User: The target is a tetratricopeptide repeat protein from Flavobacteriaceae.

Target sequence: MRGFFSNLFRRKIIMAMETVNKRNQGSQSITKHMDEEESLEWCASNAMTSGEFEEAVQRYLELAIKYPWNKGFYLSQVGAGYYYLTEFDKAIAYYLEAKQVGMHAAKMDDNVWEACETQYNNTQNKTDIKKYLEHFPEGSHAQKAQKLLNG

Starting minibinder sequence: MDDDDLSGSGGKTPKKRFKRFREEVRRLHNRVKEVEQLFKEILKEDAEEAKKILGEEEAKEIIKDYKEIAKEGLKAYEKQAFEEYKELRKLF

In silico complex, binder last:
């Protein structure tokens, strides 16, 4: 009798998941769970996508300290959090640190440029553009940066 | 918050890539939250039905089972959602 109630409830749980998840029909394993790092990263990604950027920064910093084998990615997310907080100097610093520890250099080039360009658009101070060239003198945006400096 | 730069700089628009990544990850989180809410509603209904059929004392152990099943089911669903998140992370 107890097994009957539990099995019926389990079927309802499975059907609810299938109703919501249109991409993963019928193939559900409930025996594997997120480990501690994955759970913390899931929480950090929730904060980031919910607009709780101060929380996101704190959580990604914790991840970078606890799990150094993924440090580059987590530091890049710290940079993105500061970018959304409009703390562009901090964003740039963390993007550069992420690059230094092996995060995709082309992505960090783009991220630093976006922060420098946005800061320049807000201040009209060419030192914000010059900052990009100091770190990426031959970067993907160096030609555009030089044009802006000469204009 | 959205700095929407639509310049024609050739398909390499970091703002668009990150915006799309953030939107896709948010949709994934919302799907998990929807499943969690459905589990809570099903648990509430099934717990009340078990009490009516078996009485409150006998239903206690069955409701305890329901709570554990829902907890483990949500954890498994979250793991699968995290695997989808990892694929999104690779693409963006």
């Amino acid at each position: 009798m107890r097994g009957f109630f539990s099995n019926l409830f389990r079927r309802k749980i499975i059907m609810a998941m299938e109703t919501v998840n249109k991409r993963n029909q019928g193939s559900q394993s409930i025996t594997k769970h997120m480990d501690e790092e994955e759970s913390l990263e899931w929480c950090a990604s929730n904060a980031m996508t919910s607009g709780e950027f101060e929380e996101a920064v704190q959580r990604y910093l914790e991840l970078a300290i606890k799990y150094p084998w993924n440090k580059g990615f987590y530091l890049s997310q710290v940079g993105a959090g500061y970018y959304y907080l409009t703390e562009f100097d901090k964003a740039i610093a963390y993007y550069l640190e992420a690059k230094q520890v092996g995060m995709h250099a082309a992505k960090m080039d783009d991220n630093v440029w976006e922060a420098c360009e946005t800061q320049y658009n807000n201040t009209q101070n060419k030192t914000d553009i010059k900052k990009y060239l100091e770190h990426f003198p031959e970067g993907s945006h160096a030609q555009k940066a030089q044009k802006l400096l000469n204009g | 918050m959205d700095d929407d730069d639509l310049s024609g700089s050739g398909g390499k628009t970091p703002k668009k890539r990150f915006k799309r990544f953030r939107e896709e990850v948010r949709r994934l989180h919302n799907r998990v939250k929807e499943v969690e809410q459905l589990f809570k509603e099903i648990l509430k209904e099934d717990a009340e039905e078990a009490k009516k059929i078996l009485g409150e004392e006998e239903a206690k152990e069955i409701i305890k089972d329901y709570k554990e099943i829902a907890k483990e089911g949500l954890k498994a669903y979250e793991k699968q959602a995290f695997e989808e998140y990892k694929e999104l992370r690779k693409l963006f």

Model: All structures and binding effects here are computed, and none of these binders has been made or tested.

User: The binder's Pro14, in its second helix, rests against the target's Asp110. What does P14H do?

Model: Predicted binding is improved. His14 keeps that contact, reaches the target's Asn111 and Glu114, and hydrogen-bonds to Asn111. The wider reach may help, as may removing a proline, which fits poorly at most places in a helix. This variant becomes the template, the design that mutations are added to and judged against.

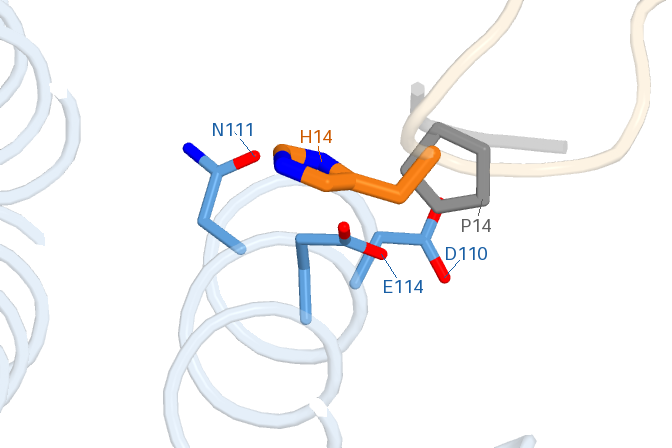
P14H beside the target's Asp110, Asn111 and Glu114, with the old side chain gray, the new one orange and target residues blue. These views use one predicted model apiece and draw its polar contacts as dashes; the discussion ignores those that don't recur across predictions.

User: Lys12, in a binder loop, has no lasting contact with the target. How does K12L fare?

Model: It underperforms in silico. Leu12 makes no stable contact either, while the binder's His14, Arg17 and Phe92 lose contacts with the target. Any effect seems indirect, and the template stays.

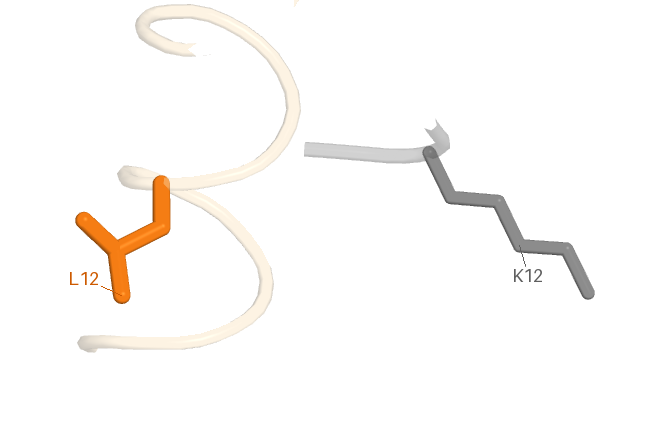
K12L, with the old binder laid onto the new pose and no target residue near enough to draw.

User: The binder's Lys33 hydrogen-bonds to the target's Asn46. What about K33R?

Model: Predicted binding is essentially unchanged. Arg33 makes the same bond, so either long, positive donor seems to serve. The template keeps lysine.

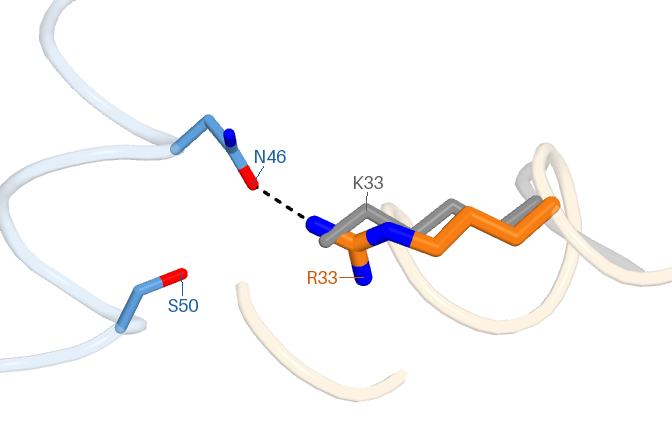
K33R near the target's Asn46 and Ser50.

User: Next come R26K and Q80M together. Arg26 lies against the target's Thr49 and Ser50, and Gln80 against its Ile30.

Model: The variant comes out level in the prediction and is not adopted. Lys26 retains Thr49, and Met80 meets Ser27 in the same target loop as Ile30. Contacts elsewhere come and go, apparently with little net effect.

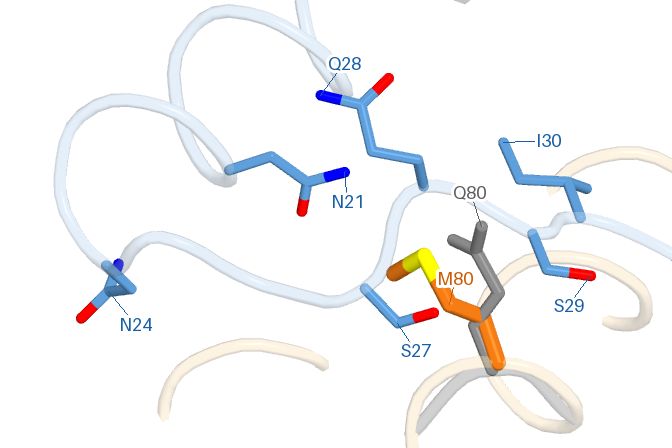
Q80M with the target's Asn21, Asn24 and the stretch from Ser27 to Ile30.

User: What about D65E with E78F? In the binder's third helix, Asp65 forms a salt bridge with the target's Arg2, and Glu78 grazes its Met34.

Model: Predicted affinity decreases sharply, so both are dropped. Glu65 trades the salt bridge for a hydrogen bond to the target's Ser6, and Phe78 settles against Met34. The longer acid may be poorly placed for Arg2, but the phenylalanine could also be responsible.

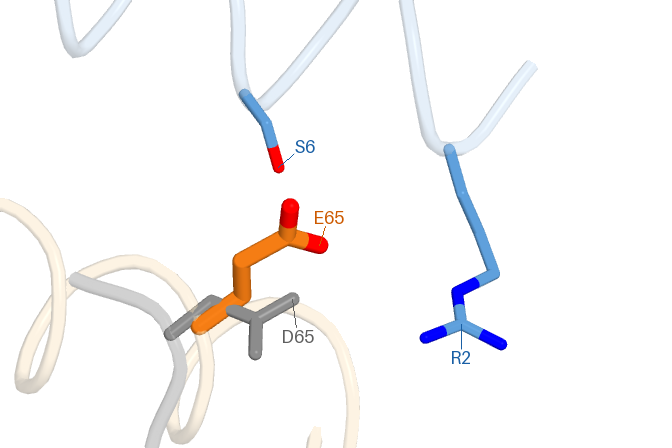
D65E with the target's Arg2 and Ser6.

User: The binder's Lys75 leans on the target's His33. What happens with K75Y?

Model: This variant falls far behind in the prediction and is discarded. Tyr75 still touches His33, but the binder shifts, and its second helix loses contacts with the target's Trp42, Lys107 and Glu114. Perhaps a rigid ring cannot fit where flexible lysine does without moving the whole binder.

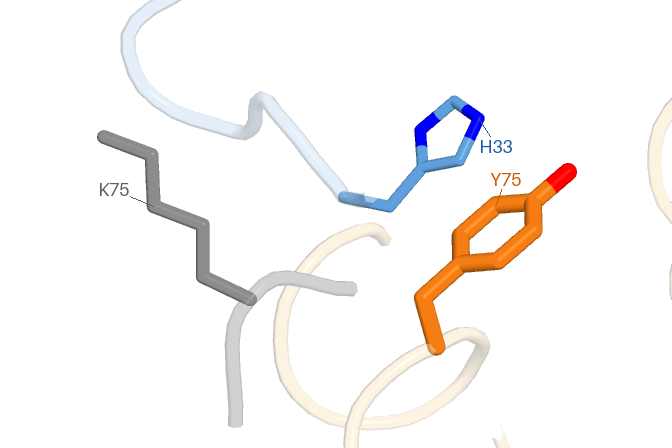
K75Y at the target's His33, with the old binder laid onto the new pose.

User: And D4Q with D46T? Asp4, in the binder's first helix, has no regular target partner. Asp46 touches the target's Phe9 and forms a salt bridge with its Lys12.

Model: Predicted binding is reduced, and neither is kept. Gln4 finds no partner, while Thr46 touches both target residues without the salt bridge. That loss need not be the cause: branched threonine is a weak helix former, and Gln4 may contribute too.

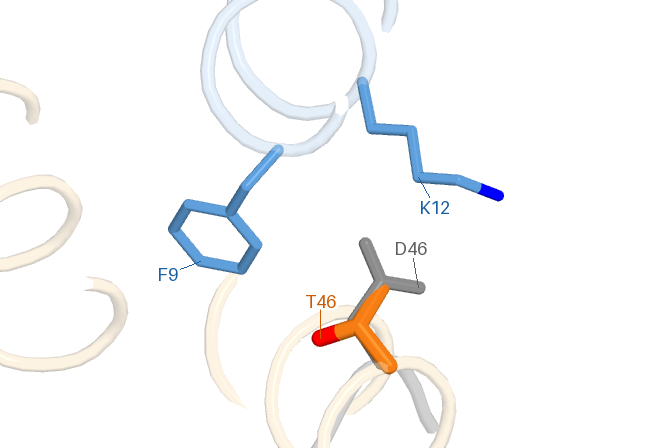
D46T beside the target's Phe9 and Lys12.

User: How do V25Y and R31H do together? Val25 contacts the target's Thr49, while Arg31 sits against its Val20 and hydrogen-bonds to its Asn21.

Model: Predicted affinity stays about the same, as does the template. Tyr25 spreads over the target's Trp42, Ser45, Asn46 and Thr49, hydrogen-bonding to the backbone of Trp42 and Asn46. His31 keeps only Val20, and the binder's His14 changes partners. Gains and losses may cancel.

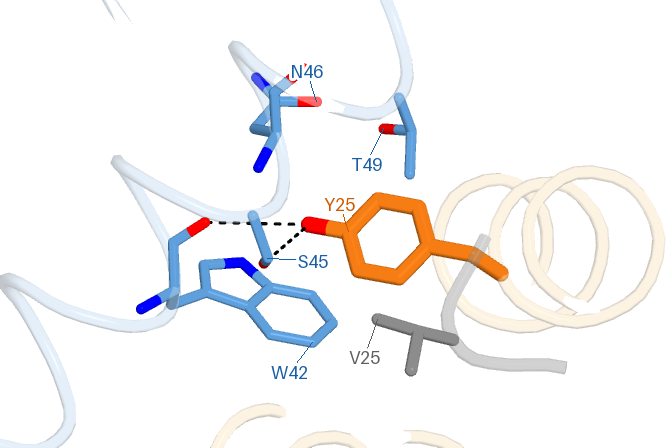
V25Y with the target's Trp42, Ser45, Asn46 and Thr49.

User: The binder's Leu38 sits against the target's Ala16. What does L38M give?

Model: It comes out behind in the prediction, so leucine stays. Met38 still touches Ala16, though distant contacts with the target's Lys107 and Ser76 disappear. The local contacts offer no clear explanation, but methionine's greater flexibility might be a cost.

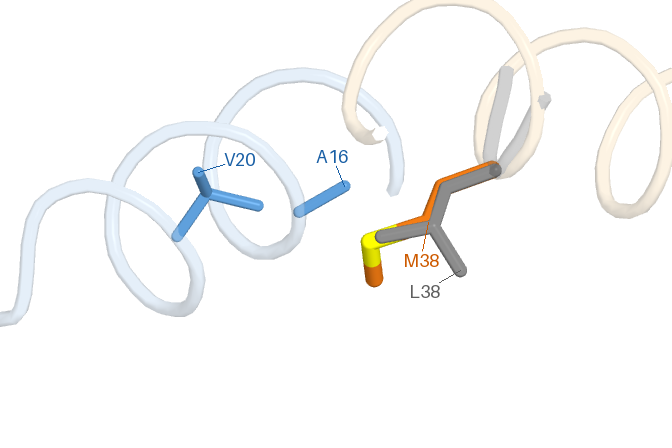
L38M near the target's Ala16 and Val20.

User: The binder ends in Phe92, which touches the target's Phe73 and Ser76. What about F92H?

Model: Predicted affinity decreases, and the mutation is left out. His92 leaves both partners and instead hydrogen-bonds through its backbone to the target's Lys107. A more polar ring is probably a poorer match for that partly aromatic surface.

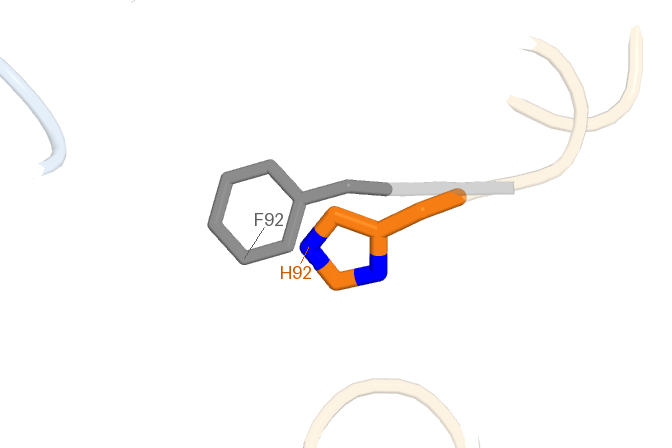
F92H, with the old binder laid onto the new pose and no target residue within drawing range.

User: Now H14A with R89K. His14 touches the target's Asp110, Asn111 and Glu114, with a hydrogen bond to Asn111. Arg89 forms a salt bridge with the target's Glu41 and touches its Phe73.

Model: The pair outperforms the template in silico, and both mutations are carried forward. Ala14 keeps the same neighbors without the hydrogen bond, Lys89 preserves the salt bridge and the Phe73 contact, and the binder's Phe18 now reaches Asn111. Small, helix-favoring alanine may let the binder sit comfortably here, although neither mutation can be credited alone.

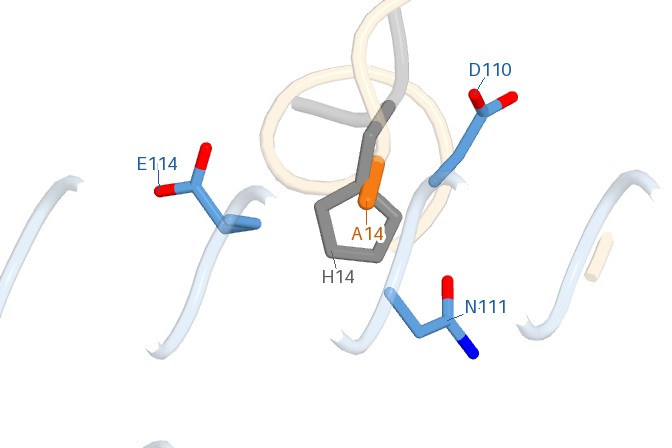
H14A with the target's Asp110, Asn111 and Glu114.

User: What does A14P with D65E do? Ala14 touches the target's Asp110, Asn111 and Glu114, and Asp65 pairs with its Arg2.

Model: Predicted binding is reduced, so the template stands. Pro14 touches only Asp110, the binder's Arg17 loses the target's Lys107 and Asn111, and Glu65 again turns from Arg2 to Ser6. Both mutations are plausible causes: proline trails histidine at position 14, and Glu65 also appears in an earlier unfavorable pair, though never alone.

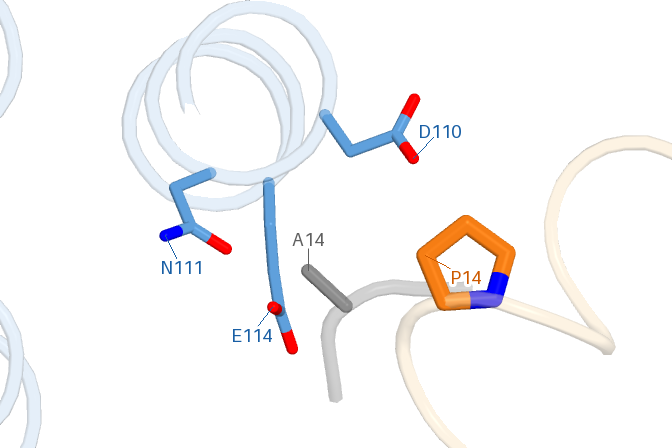
A14P with the target's Asp110, Asn111 and Glu114.

User: Leu91, near the binder's end, only brushes the target's Lys107. What about L91I?

Model: The prediction shows no real difference, and leucine remains. Ile91 is just as marginal a contact, which probably explains why its shape matters little.

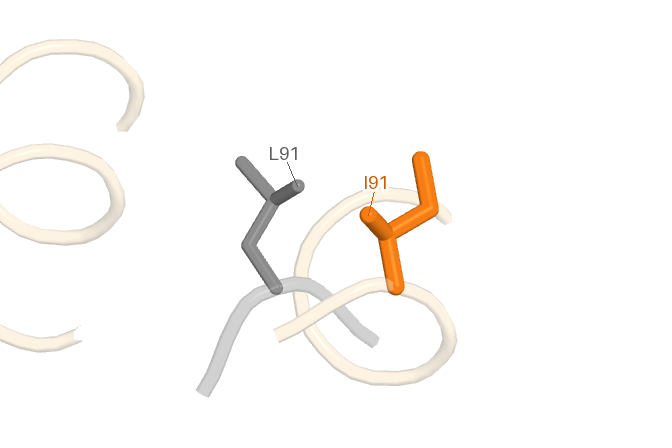
L91I, with no target residue close enough to show.

User: The binder's Lys86 makes slight contact with the target's Glu38. How does K86Y fare?

Model: It underperforms severely in silico and is rejected. The variant cannot be placed reliably on the target, so its contacts are unknown. One possibility is that a positive charge helps near the acidic Glu38, which also lies close to the binder's Glu83. Another is that the ring crowds the interface.

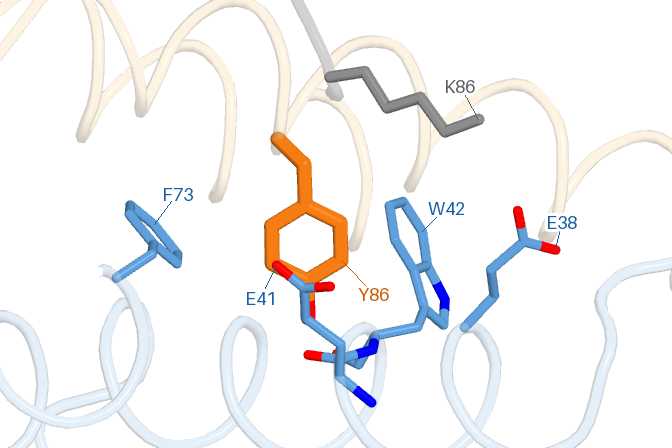
K86Y laid onto the earlier design's pose, with the target's Glu38, Glu41, Trp42 and Phe73.

User: What happens with D46A? Asp46 still touches the target's Phe9 and pairs with its Lys12.

Model: Predicted binding holds steady, and the template keeps aspartate. Ala46 retains only Phe9, so the salt bridge appears dispensable. This suggests that the earlier drop with D4Q and D46T owes more to threonine itself or to Gln4, though the templates differ.

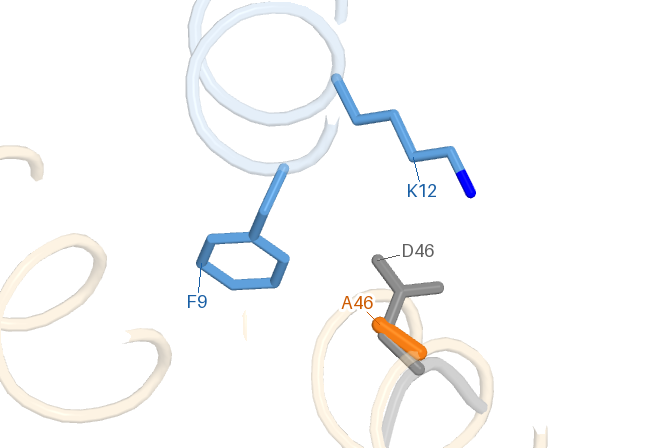
D46A beside the target's Phe9 and Lys12.

User: The binder's Phe21 skims the target's Phe73 and Gln77. What does F21M do?

Model: Predicted affinity is about equal, and the mutation is not retained. Met21 has no consistent target contact, so the ring's glancing contacts probably add little.

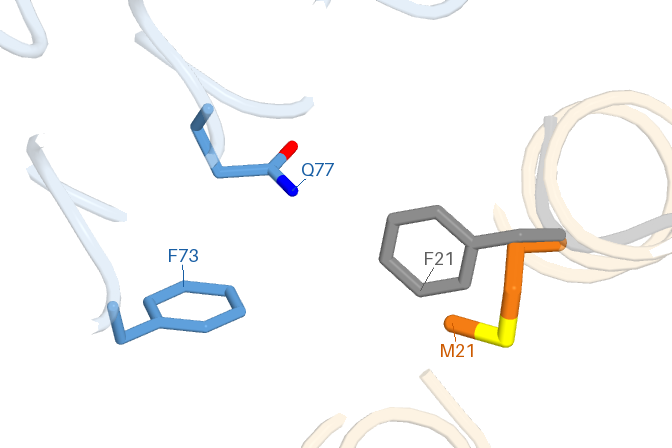
F21M near the target's Phe73 and Gln77.

User: How about R31Q with A76L? Arg31 now touches the target's Val20 and Asn24, and Ala76 lies at the fringe of the target loop from Ile30 to His33.

Model: The variant ties with the template in the prediction and does not replace it. Gln31 keeps Val20, while Leu76 makes fuller contact with the target's Thr31, Lys32 and His33. The loop seems to have room for leucine, but the pair brings no net benefit.

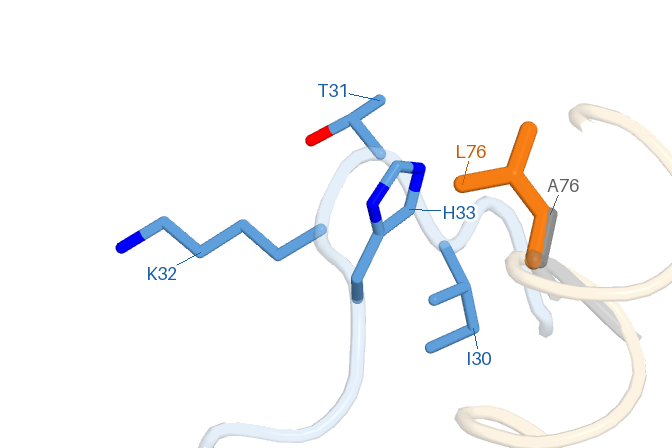
A76L with the target's Ile30, Thr31, Lys32 and His33.

User: The binder's His29 nestles against the target's Trp42, Ser45 and Asn46, hydrogen-bonding to Ser45 and the backbone of Asn46. What about H29V?

Model: Predicted binding is reduced, so histidine stays. Val29 touches Trp42 and Asn46 but cannot make those bonds, and the binder's Val32 loses Trp42. The site probably suits a ring that offers both a flat face and polar atoms.

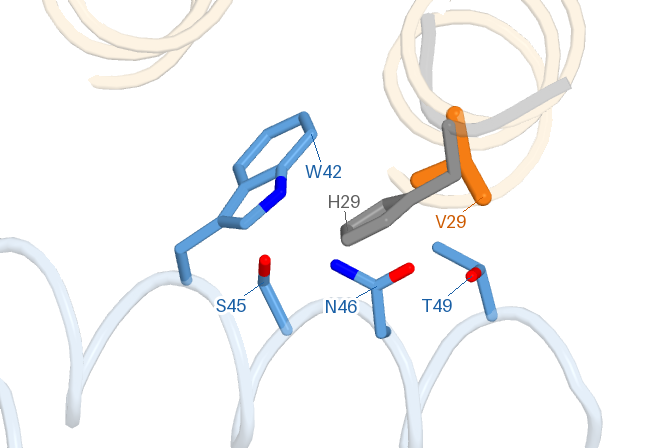
H29V with the target's Trp42, Ser45, Asn46 and Thr49.

User: Which design is best overall?

Model: The template carrying P14A and R89K relative to the start. It comes out far ahead of the starting design in the prediction, and its interface is modelled with confidence.

Final sequence: MDDDDLSGSGGKTAKKRFKRFREEVRRLHNRVKEVEQLFKEILKEDAEEAKKILGEEEAKEIIKDYKEIAKEGLKAYEKQAFEEYKELKKLF

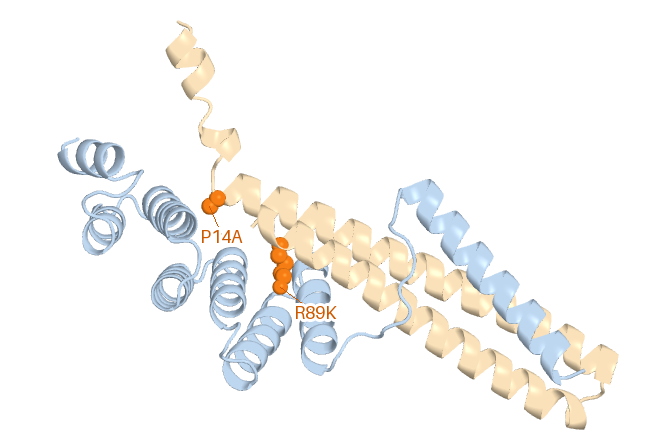
The final complex, with the target pale blue, the binder pale orange and side chains that differ from the start as orange spheres.

User: What does this target want from a binder?

Model: The predictions favor nonpolar side chains along the target's first helix. The binder's Ile42, Leu43, Ile53, Leu54, Ile62, Tyr66 and Ile69 cover the target's Phe5 and Phe9, while Val35, Leu38 and Phe39 cover its Ile13, Ala16, Met17 and Val20. The target's Trp42 is surrounded by the binder's Leu28, His29, Val32, Ala81 and Phe82. Most of these positions are never varied, so their importance is inferred from the structure.

Among the varied binder positions, the predictions favor a hydrogen-bonding ring at 29, leucine at 38, phenylalanine at 92 and lysine at 12, 75 and 86. Position 14 does well with histidine, or with alanine alongside Lys89, whose positive charge meets the target's Glu41. Aspartate at 65 pairs with the target's Arg2 and looks safer than glutamate, although that comparison is never isolated. Positions 21, 33 and 91 tolerate the similar residues tried, and 46 accepts alanine.

The predictions argue against proline at 14, valine at 29, methionine at 38, histidine at 92, leucine at 12 and, most strongly, tyrosine at 75 or 86. Extra contact is no guarantee either, since the variants with larger side chains at 25 or 76 show no gain in predicted binding.